# An antibody Fv against a Dictyostelium HNH domain protein

The surface covered by this antibody was mostly loop, bordered by strand and helix, and it mixed charged side chains with aliphatic and aromatic ones. It belonged to an HNH nuclease domain-containing protein from Dictyostelium, and the sequence used may be just one domain of it.

Target: MLKNNYNNKKEQRQKQQQRPRDLKIYINPSGYRKYYDENSKSWKFTHRTVGQRKVGRELYANEVVHHINKDTSDNRYSNLVVLKKNIHEQVHKSSYNESNCCFRCGRGSHWSSSCYASNDIDGNEL

Starting antibody: VH: EVQLVESGGGLIQPGGSLRLSCAASGLTLSGNIMHWVRQAPGKGLEWVSVLFYRGTTSYADSVKGRFTISRNNSKNTLYLQMNSLRAEDTAIYYCARDNNFYFDSWGQGTLVTVSS VL: DIQMTQSPSSVSASVGDRVTITCRASQGIYNELAWYQQKPGKAPQLLIYAASTLQSGVPPRFSGSGSGTDFTLTITSLQPEDFASYYCQQGYDGDPLTFGGGTKVEIK

The predicted pose of the binder on its target:
Amino acid sequence: MLKNNYNNKKEQRQKQQQRPRDLKIYINPSGYRKYYDENSKSWKFTHRTVGQRKVGRELYANEVVHHINKDTSDNRYSNLVVLKKNIHEQVHKSSYNESNCCFRCGRGSHWSSSCYASNDIDGNEL
Amino acid sequence: EVQLVESGGGLIQPGGSLRLSCAASGLTLSGNIMHWVRQAPGKGLEWVSVLFYRGTTSYADSVKGRFTISRNNSKNTLYLQMNSLRAEDTAIYYCARDNNFYFDSWGQGTLVTVSS
Amino acid sequence: DIQMTQSPSSVSASVGDRVTITCRASQGIYNELAWYQQKPGKAPQLLIYAASTLQSGVPPRFSGSGSGTDFTLTITSLQPEDFASYYCQQGYDGDPLTFGGGTKVEIK
């Protein structure tokens, strides 16, 4: 997950117990939370990091992480789902809720948990 | 320096209502994720509620429907409206800042006692 | 809900002792665990986050270890100011955030 990105270093103050001084967090104009990852020396989106944890791998270029309740500050595990970009576009068009489409293939006939499709609604191999 | 100062606790009868306040300085509530966490006397810590800075709220099952978290951005103050209070709501209530799911700043707490 | 089971509930110790406190999660939480110190009459303070990263200002005698389900807080040479209660907290998904039952470290 977020790998101790609230890292910090000590200034010479004696055991200053108190506050993290070195947490680097930025909220972009669209409301997405970013943090500075000391290992990669780069800023990363919190929601994409949580999405990668959910799928157990790095995200592909055609994947996005969707906030189910559309609140971009709510990066709880249960509020994020990794979608292919074409399915994400479908979700935005359909006034999303769980009854509108399968998050795996994009069809309105079943849930993603029951999806046996070999291709998504646009014909891309799954 | 971040400071969080709770107030509004006191003695109340079961079924009563109380509103807690948490005045913040050194941080802006509209850019932070804030929680209420409580601690019954002699017991451990229990999460109560969260307010995300874009407005989503969530509540522990034990308080859902009775408590409401909110804020006033111009006063930089977080609130917990507590209705239909029960004896098991007796606790010290803390407000706390969430920084990636860890509470890096806490207020001193305010005691709520619900007793006949 | 992710249940956090903390042990022991209390420990009696002397200055200079090594103290070990354990915390077990009811499911895997990777390294998403924090430790808090709470002195009597005071609010908790963050001590360790991400299982093993010391918060700024925390003395190096404190250490955290573990991942998955089993986590440990160790104080290698107990000092007078370390007599307090300690709580673990999982930060894995936030639905809800949950704490261990606490460990009271008392002077012998």
């Amino acid at each position: 997950m977020l790998k101790n990105n609230y890292n910090n270093k000590k200034e010479q103050r004696q055991k200053q117990q108190q506050r993290p001084r070195d947490l680097k967090i930025y909220i972009n104009p669209s409301g997405y939370r970013k943090y500075y990852d000391e290992n990669s020396k780069s800023w990363k989106f919190t929601h994409r990091t949580v999405g990668q944890r959910k799928v157990g791998r790095e995200l592909y270029a055609n994947e996005v992480v969707h906030h189910i309740n559309k609140d971009t500050s709510d990066n709880r595990y249960s509020n994020l789902v990794v979608l292919k970009k074409n399915i994400h576009e479908q979700v935005h068009k359909s006034s999303y809720n769980e009854s509108n489409c399968c998050f795996r293939c994009g069809r309105g006939s079943h849930w993603s948990s029951s999806c046996y499709a070999s291709n998504d609604i646009d014909g891309n191999e799954l | 320096e971040v400071q969080l100062v709770e107030s509004g606790g006191g003695l109340i009868q079961p079924g009563g209502s109380l509103r807690l306040s948490c005045a913040a300085s050194g941080l802006t509530l509209s850019g932070n994720i804030m929680h209420w966490v409580r601690q019954a006397p002699g017991k451990g810590l229990e999460w109560v509620s969260v307010l995300f800075y874009r407005g989503t709220t969530s509540y522990a099952d034990s308080v859902k429907g009775r408590f409401t978290i909110s804020r006033n951005n111009s006063k930089n103050t977080l609130y917990l409206q507590m209705n239909s209070l029960r004896a098991e709501d007796t606790a010290i209530y803390y407000c706390a800042r969430d920084n990636n799911f860890y509470f890096d700043s806490w207020g001193q707490g305010t005691l709520v006692t619900v007793s006949s | 809900d992710i249940q956090m089971t903390q042990s022991p509930s209390s420990v009696s110790a002397s200055v200079g002792d090594r103290v070990t406190i354990t915390c077990r999660a009811s499911q895997g939480i990777y390294n998403e665990l924090a430790w808090y110190q709470q002195k009597p009459g005071k609010a908790p303070q963050l001590l360790i986050y991400a299982a093993s990263t010391l918060q700024s200002g925390v003395p190096p005698r404190f250490s955290g270890s573990g991942s998955g389900t089993d986590f440990t807080l160790t104080i290698t040479s107990l000092q007078p100011e370390d007599f307090a209660s300690y709580y673990c907290q999982q930060g894995y998904d936030g639905d809800p955030l949950t704490f261990g039952g606490g460990t009271k470290v008392e002077i012998k």

Nobody measured binding here: every structure and outcome came from computational prediction. Heavy- and light-chain residues carry the prefixes H: and L:, target residues carry none, and numbering is sequential along each chain. Each mutant was made from the parent, the top-ranked design at that point, and compared with it.

## CDR-L3 and CDR-H2

L:Gly94 to Ile, in CDR-L3, ranked worse than the starting design, which remained the parent. Neither could be placed reliably on the target, so there were no contacts to explain the difference.

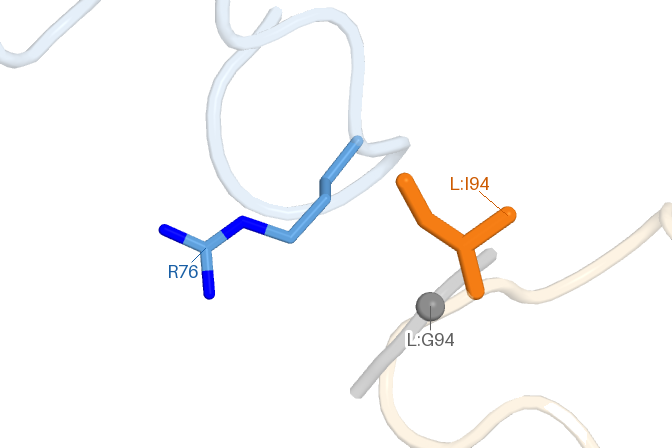
L:Gly94 to Ile near target Arg76, with the old side chain in gray, the new one in orange and the target in blue. Each close-up shows one of several predicted models, with close polar atoms joined by dashes; only those that persist from model to model count as bonds in the text.

H:Ser58 to Tyr, in CDR-H2, ranked better and became the parent. With serine the binding position had been uncertain. Tyrosine lay against Arg76 and hydrogen-bonded to it, as well as to Asn69 and Asp74. Its greater reach, flat ring and polar tip probably helped anchor the antibody on this charged loop.

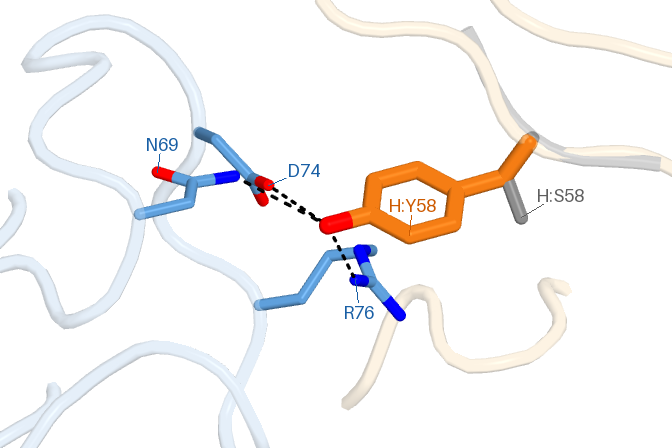
H:Ser58 to Tyr with target Asn69, Asp74 and Arg76.

A mutant combining H:Phe52 to Met, H:Asn100 to Asp and L:Tyr49 to Val ranked far worse and could not be docked convincingly. In the parent, H:Phe52 of CDR-H2 had rested on Ser73, Asp74 and Arg76. H:Asn100 of CDR-H3 had touched Leu23 and Ile25 and hydrogen-bonded to Thr46. The framework residue L:Tyr49 had covered Asp22 and Leu23 while bonding to the backbone of Arg21 and Leu23. With separate patches disturbed together, no single swap could be blamed.

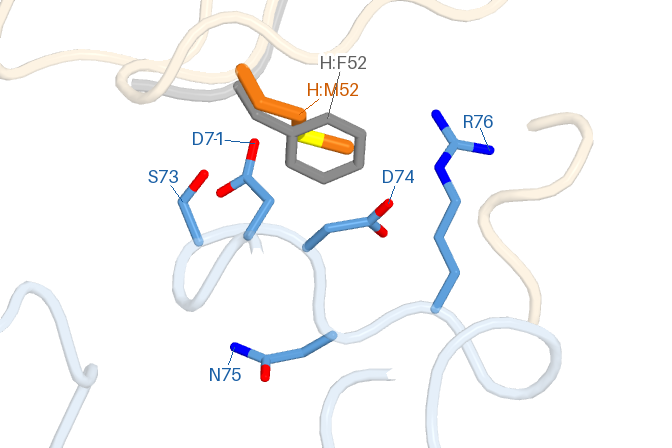
H:Phe52 to Met beside the target stretch from Asp71 to Arg76.

## CDR-L1 and the tip of CDR-H2

L:Tyr30 to Phe, in CDR-L1, ranked about the same, and the parent was kept. Either ring leaned on the helical residue Arg53, suggesting that the hydroxyl added little. Elsewhere, the bond from H:Asn99 to the Leu23 backbone disappeared, as did the contacts of L:Tyr49 with Asp22 and L:Asp93 with Tyr77, at no evident cost.

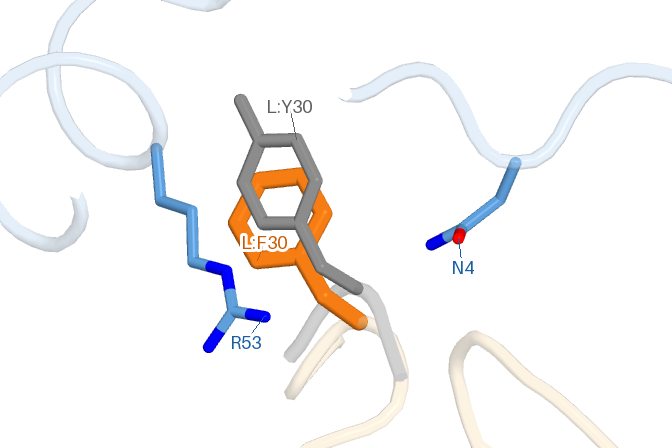
L:Tyr30 to Phe with target Arg53 and Asn4.

With H:Arg54 to Pro, in CDR-H2, the design ranked far worse and lost its defined placement. The arginine had lain against Asp71 and hydrogen-bonded to Thr72 and the backbone of Ser30. Proline has neither that reach nor any hydrogen-bond donor, and it restricts the backbone; any of these could have unsettled the loop.

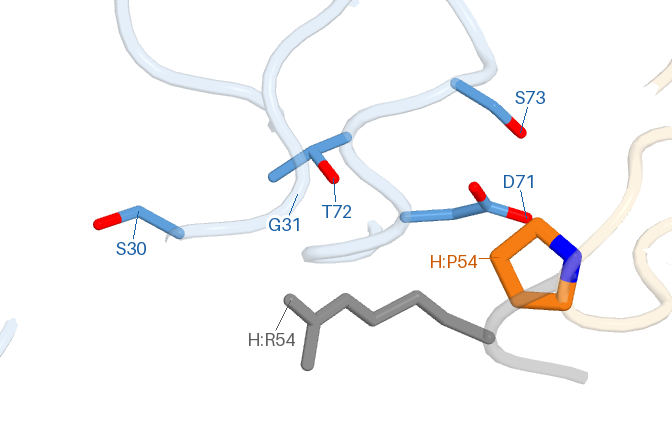
H:Arg54 to Pro with target Ser30, Gly31, Asp71, Thr72 and Ser73.

H:Tyr53 to Gln, one position earlier, ranked far better and was carried forward. Tyrosine had contacted Ile27, Arg33 and Ser73 and bonded to the Gly31 backbone. Glutamine gave up the Ile27 and Gly31 contacts and hydrogen-bonded to Arg33, keeping both the contact with Ser73 and the main-chain bond to it.

The neighbors shifted too. H:Arg54 left Ser30 and Thr72 to bond with the Lys70 backbone and, through its own backbone, with Asp71, where H:Thr56 lost a main-chain bond. L:Leu46 came to touch Leu23. A slimmer, flexible polar side chain may have let CDR-H2 seat more comfortably.

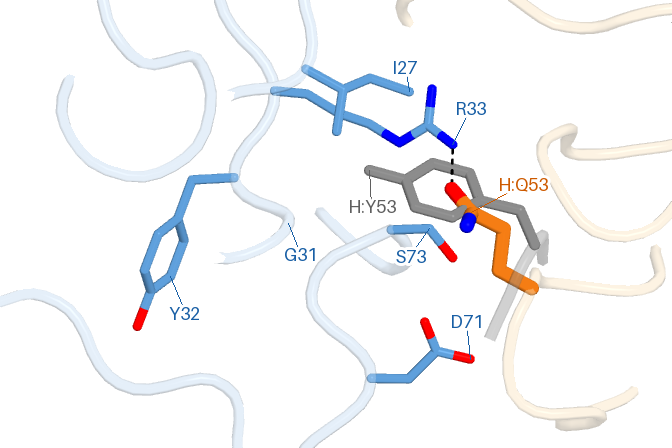
H:Tyr53 to Gln with target Ile27, Gly31, Arg33 and Ser73.

## The light-chain framework and the Arg76 loop

L:Tyr49 to Lys ranked far worse, leaving no trustworthy model of the complex. In this parent, tyrosine had covered Asp22 and Leu23 and bonded to the backbone of Arg21 and Asp22. Lysine might have paired with Asp22, but its charge apparently could not replace a broad ring with a hydroxyl.

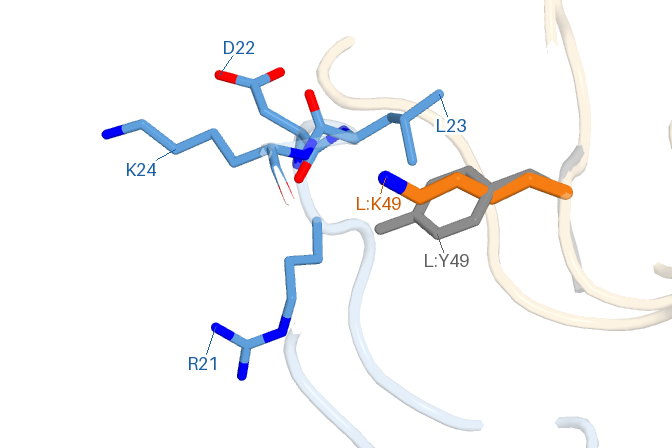
L:Tyr49 to Lys, laid onto the parent's pose, with target Arg21, Asp22, Leu23 and Lys24.

L:Gly94 to Ile, repeated in the current parent, ranked far worse, and the placement again became uncertain. Glycine had only grazed Arg76, so lost contacts explained little. A branched side chain may have crowded the site or prevented a backbone turn that glycine allows.

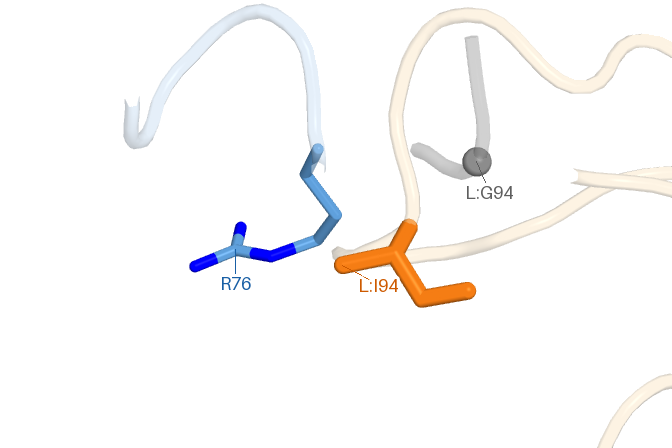
L:Gly94 to Ile beside target Arg76.

Together, H:Phe52 to Leu, H:Arg54 to Leu and H:Tyr58 to Ser ranked far worse, with no dependable docking. They removed the rings lying against Arg76 and the arginine that reached the Lys70 backbone. Their separate effects were unknown, although the earlier single swaps had already favored tyrosine at H:58.

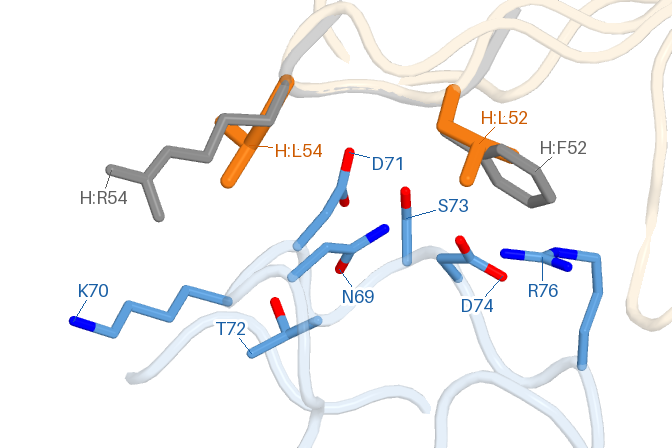
H:Phe52 to Leu and H:Arg54 to Leu, laid onto the parent's pose, beside the target loop from Asn69 to Arg76.

## CDR-H1, CDR-H3 and the light-chain loops

The combination of H:Gly31 to Asn, H:Asp98 to Glu and L:Asn31 to Asp ranked better and became the parent. In CDR-H1, glycine had only brushed Ile27 and Arg33, whereas the asparagine bonded to Arg33 through its main chain. H:98, in CDR-H3, made no lasting target contact either way. In CDR-L1, a faint contact with Arg53 became a salt bridge.

Meanwhile H:Asn100 gained a contact with Tyr35, and H:Phe101 left Arg76 and met Thr46 and Val50. The new charge pair was a plausible contributor, but none of the swaps was tested alone.

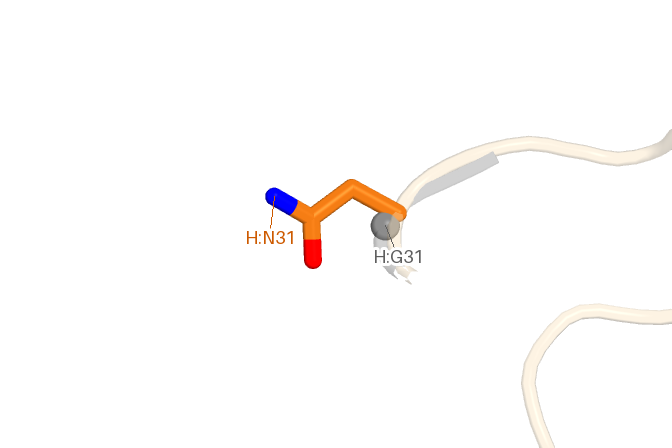
H:Gly31 to Asn, with no target residue close enough to be drawn.

For H:Asn100 to Glu with L:Glu32 to Tyr and L:Asp93 to Gly, the ranking hardly moved, so the parent stayed. Glutamate at H:100 kept the Tyr35 contact and Thr46 bond and also reached Leu23 and Ile25. Tyrosine at L:32 still touched Arg53 but gave up the salt bridge. Glycine at L:93 replaced aspartate's contacts with Tyr77 by a bond between backbones. Elsewhere, H:Tyr58 regained bonds to Asn69 and Asp74, while H:Asn99 and L:Leu46 slipped off Leu23. Gains and losses may have canceled.

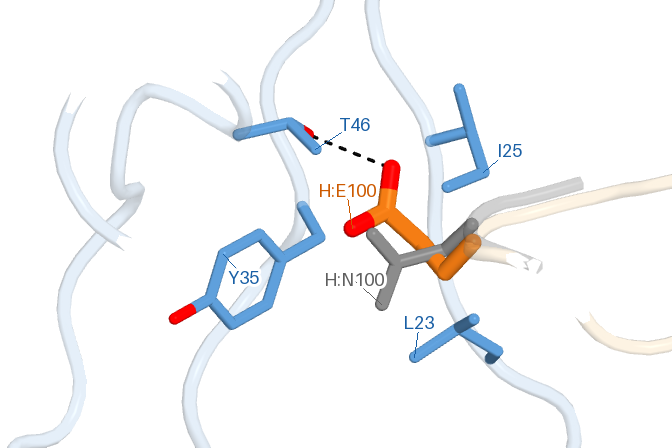
H:Asn100 to Glu with target Leu23, Ile25, Tyr35 and Thr46.

H:Asn99 to Pro, L:Tyr49 to Asn and L:Tyr92 to Arg jointly ranked far worse. Proline in CDR-H3 traded contacts with Leu23 and Ile25 for a main-chain bond to Arg33. Asparagine at L:49 no longer held the target, and L:Leu46 also lost Leu23. Arginine at L:92 preserved tyrosine's contact and hydrogen bond with Tyr77. Uncovering Leu23 was a likely cause, consistent with the other L:49 mutants, though the swaps could not be separated.

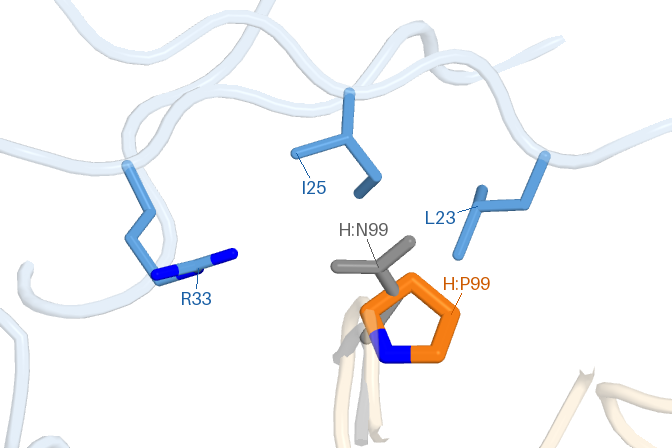
H:Asn99 to Pro with target Leu23, Ile25 and Arg33.

On its own, L:Asp93 to Gly ranked level with the parent and was not adopted. Aspartate had touched Tyr77 and bonded to its backbone; glycine again made a backbone-to-backbone bond instead. H:Tyr58 gained a bond to Asp74, and L:Leu46 lost Leu23. The acidic side chain appeared dispensable.

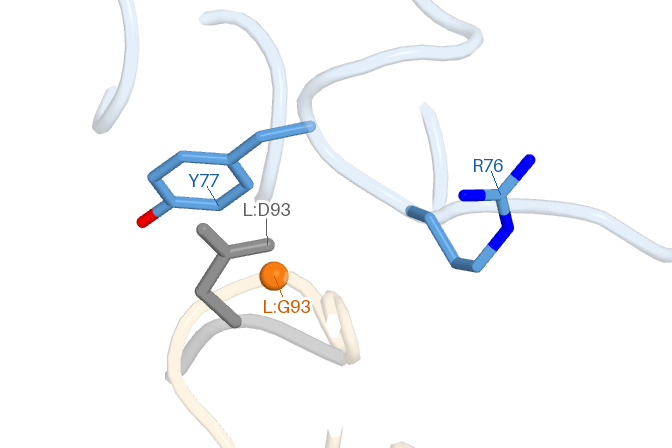
L:Asp93 to Gly with target Arg76 and Tyr77.

## CDR-H2 and its neighbors

A mutant carrying H:Phe52 to Ala, H:Asn100 to Arg and L:Asp93 to Glu ranked far worse and had no reliable placement. Alanine removed the ring resting on Ser73, Asp74 and Arg76, arginine put a long cation where asparagine had met Tyr35 and Thr46, and glutamate lengthened the side chain at Tyr77. Any of them could have contributed.

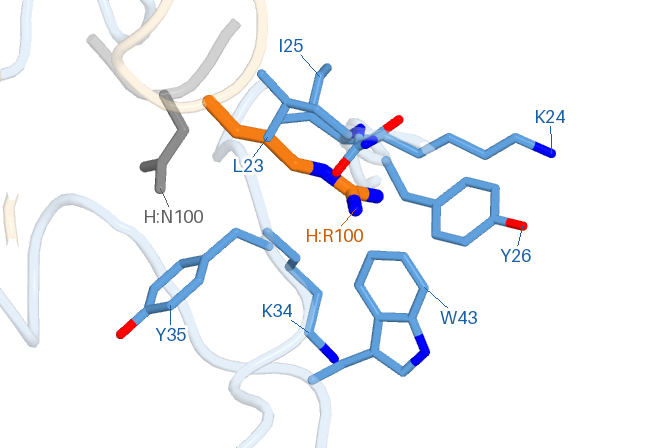
H:Asn100 to Arg, laid onto the parent's pose, with target Leu23, Ile25, Tyr35 and Trp43.

H:Phe52 to Trp ranked far worse, and its position on the target was unresolved. Being aromatic was therefore not enough. The site formed by Ser73, Asp74 and Arg76 probably fitted phenylalanine's shape closely, an inference that also suited the mutants containing methionine, leucine or alanine.

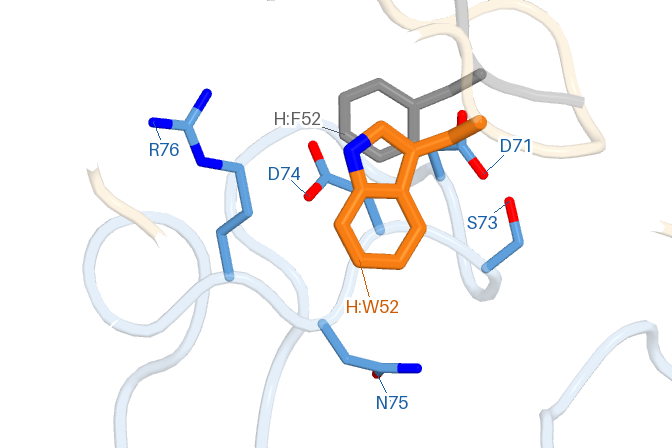
H:Phe52 to Trp beside the target stretch from Asp71 to Arg76.

## What this target wants

The best design carried H:Ser58 to Tyr, H:Tyr53 to Gln, H:Gly31 to Asn, H:Asp98 to Glu and L:Asn31 to Asp. It ranked far better than the start, although its predicted interface was only moderately confident.

Final antibody: VH: EVQLVESGGGLIQPGGSLRLSCAASGLTLSNNIMHWVRQAPGKGLEWVSVLFQRGTTYYADSVKGRFTISRNNSKNTLYLQMNSLRAEDTAIYYCARENNFYFDSWGQGTLVTVSS VL: DIQMTQSPSSVSASVGDRVTITCRASQGIYDELAWYQQKPGKAPQLLIYAASTLQSGVPPRFSGSGSGTDFTLTITSLQPEDFASYYCQQGYDGDPLTFGGGTKVEIK

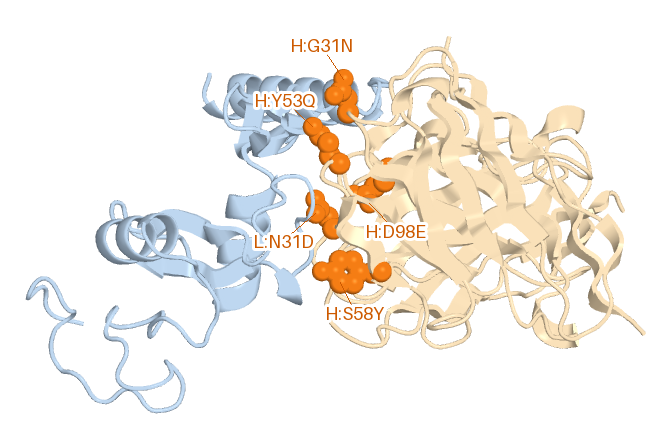
The whole final complex, with the target in pale blue, the binder in pale orange and side chains differing from the start as orange spheres.

The predictions favored a CDR-H2 fitted closely to the loop from Lys70 to Arg76: phenylalanine at H:52, arginine at H:54 and tyrosine at H:58, with glutamine at H:53 bonding to Arg33. They also favored tyrosine at L:49, covering Asp22 and Leu23, and glycine at L:94.

Less firmly, they supported an acid at L:31 facing Arg53. In the final model, CDR-H3 covered Leu23, Ile25, Tyr35, Thr46 and Val50, while L:Tyr92 met Tyr77 and L:Asp95 paired with Arg76, but no single swap tested these contacts. The hydroxyl at L:30 and the side chain at L:93 seemed optional.

The clearest things to avoid, by these predictions, were tryptophan at H:52, proline at H:54, lysine at L:49 and isoleucine at L:94. Smaller residues at H:52 or L:49 were also suspect, though they appeared only alongside other swaps.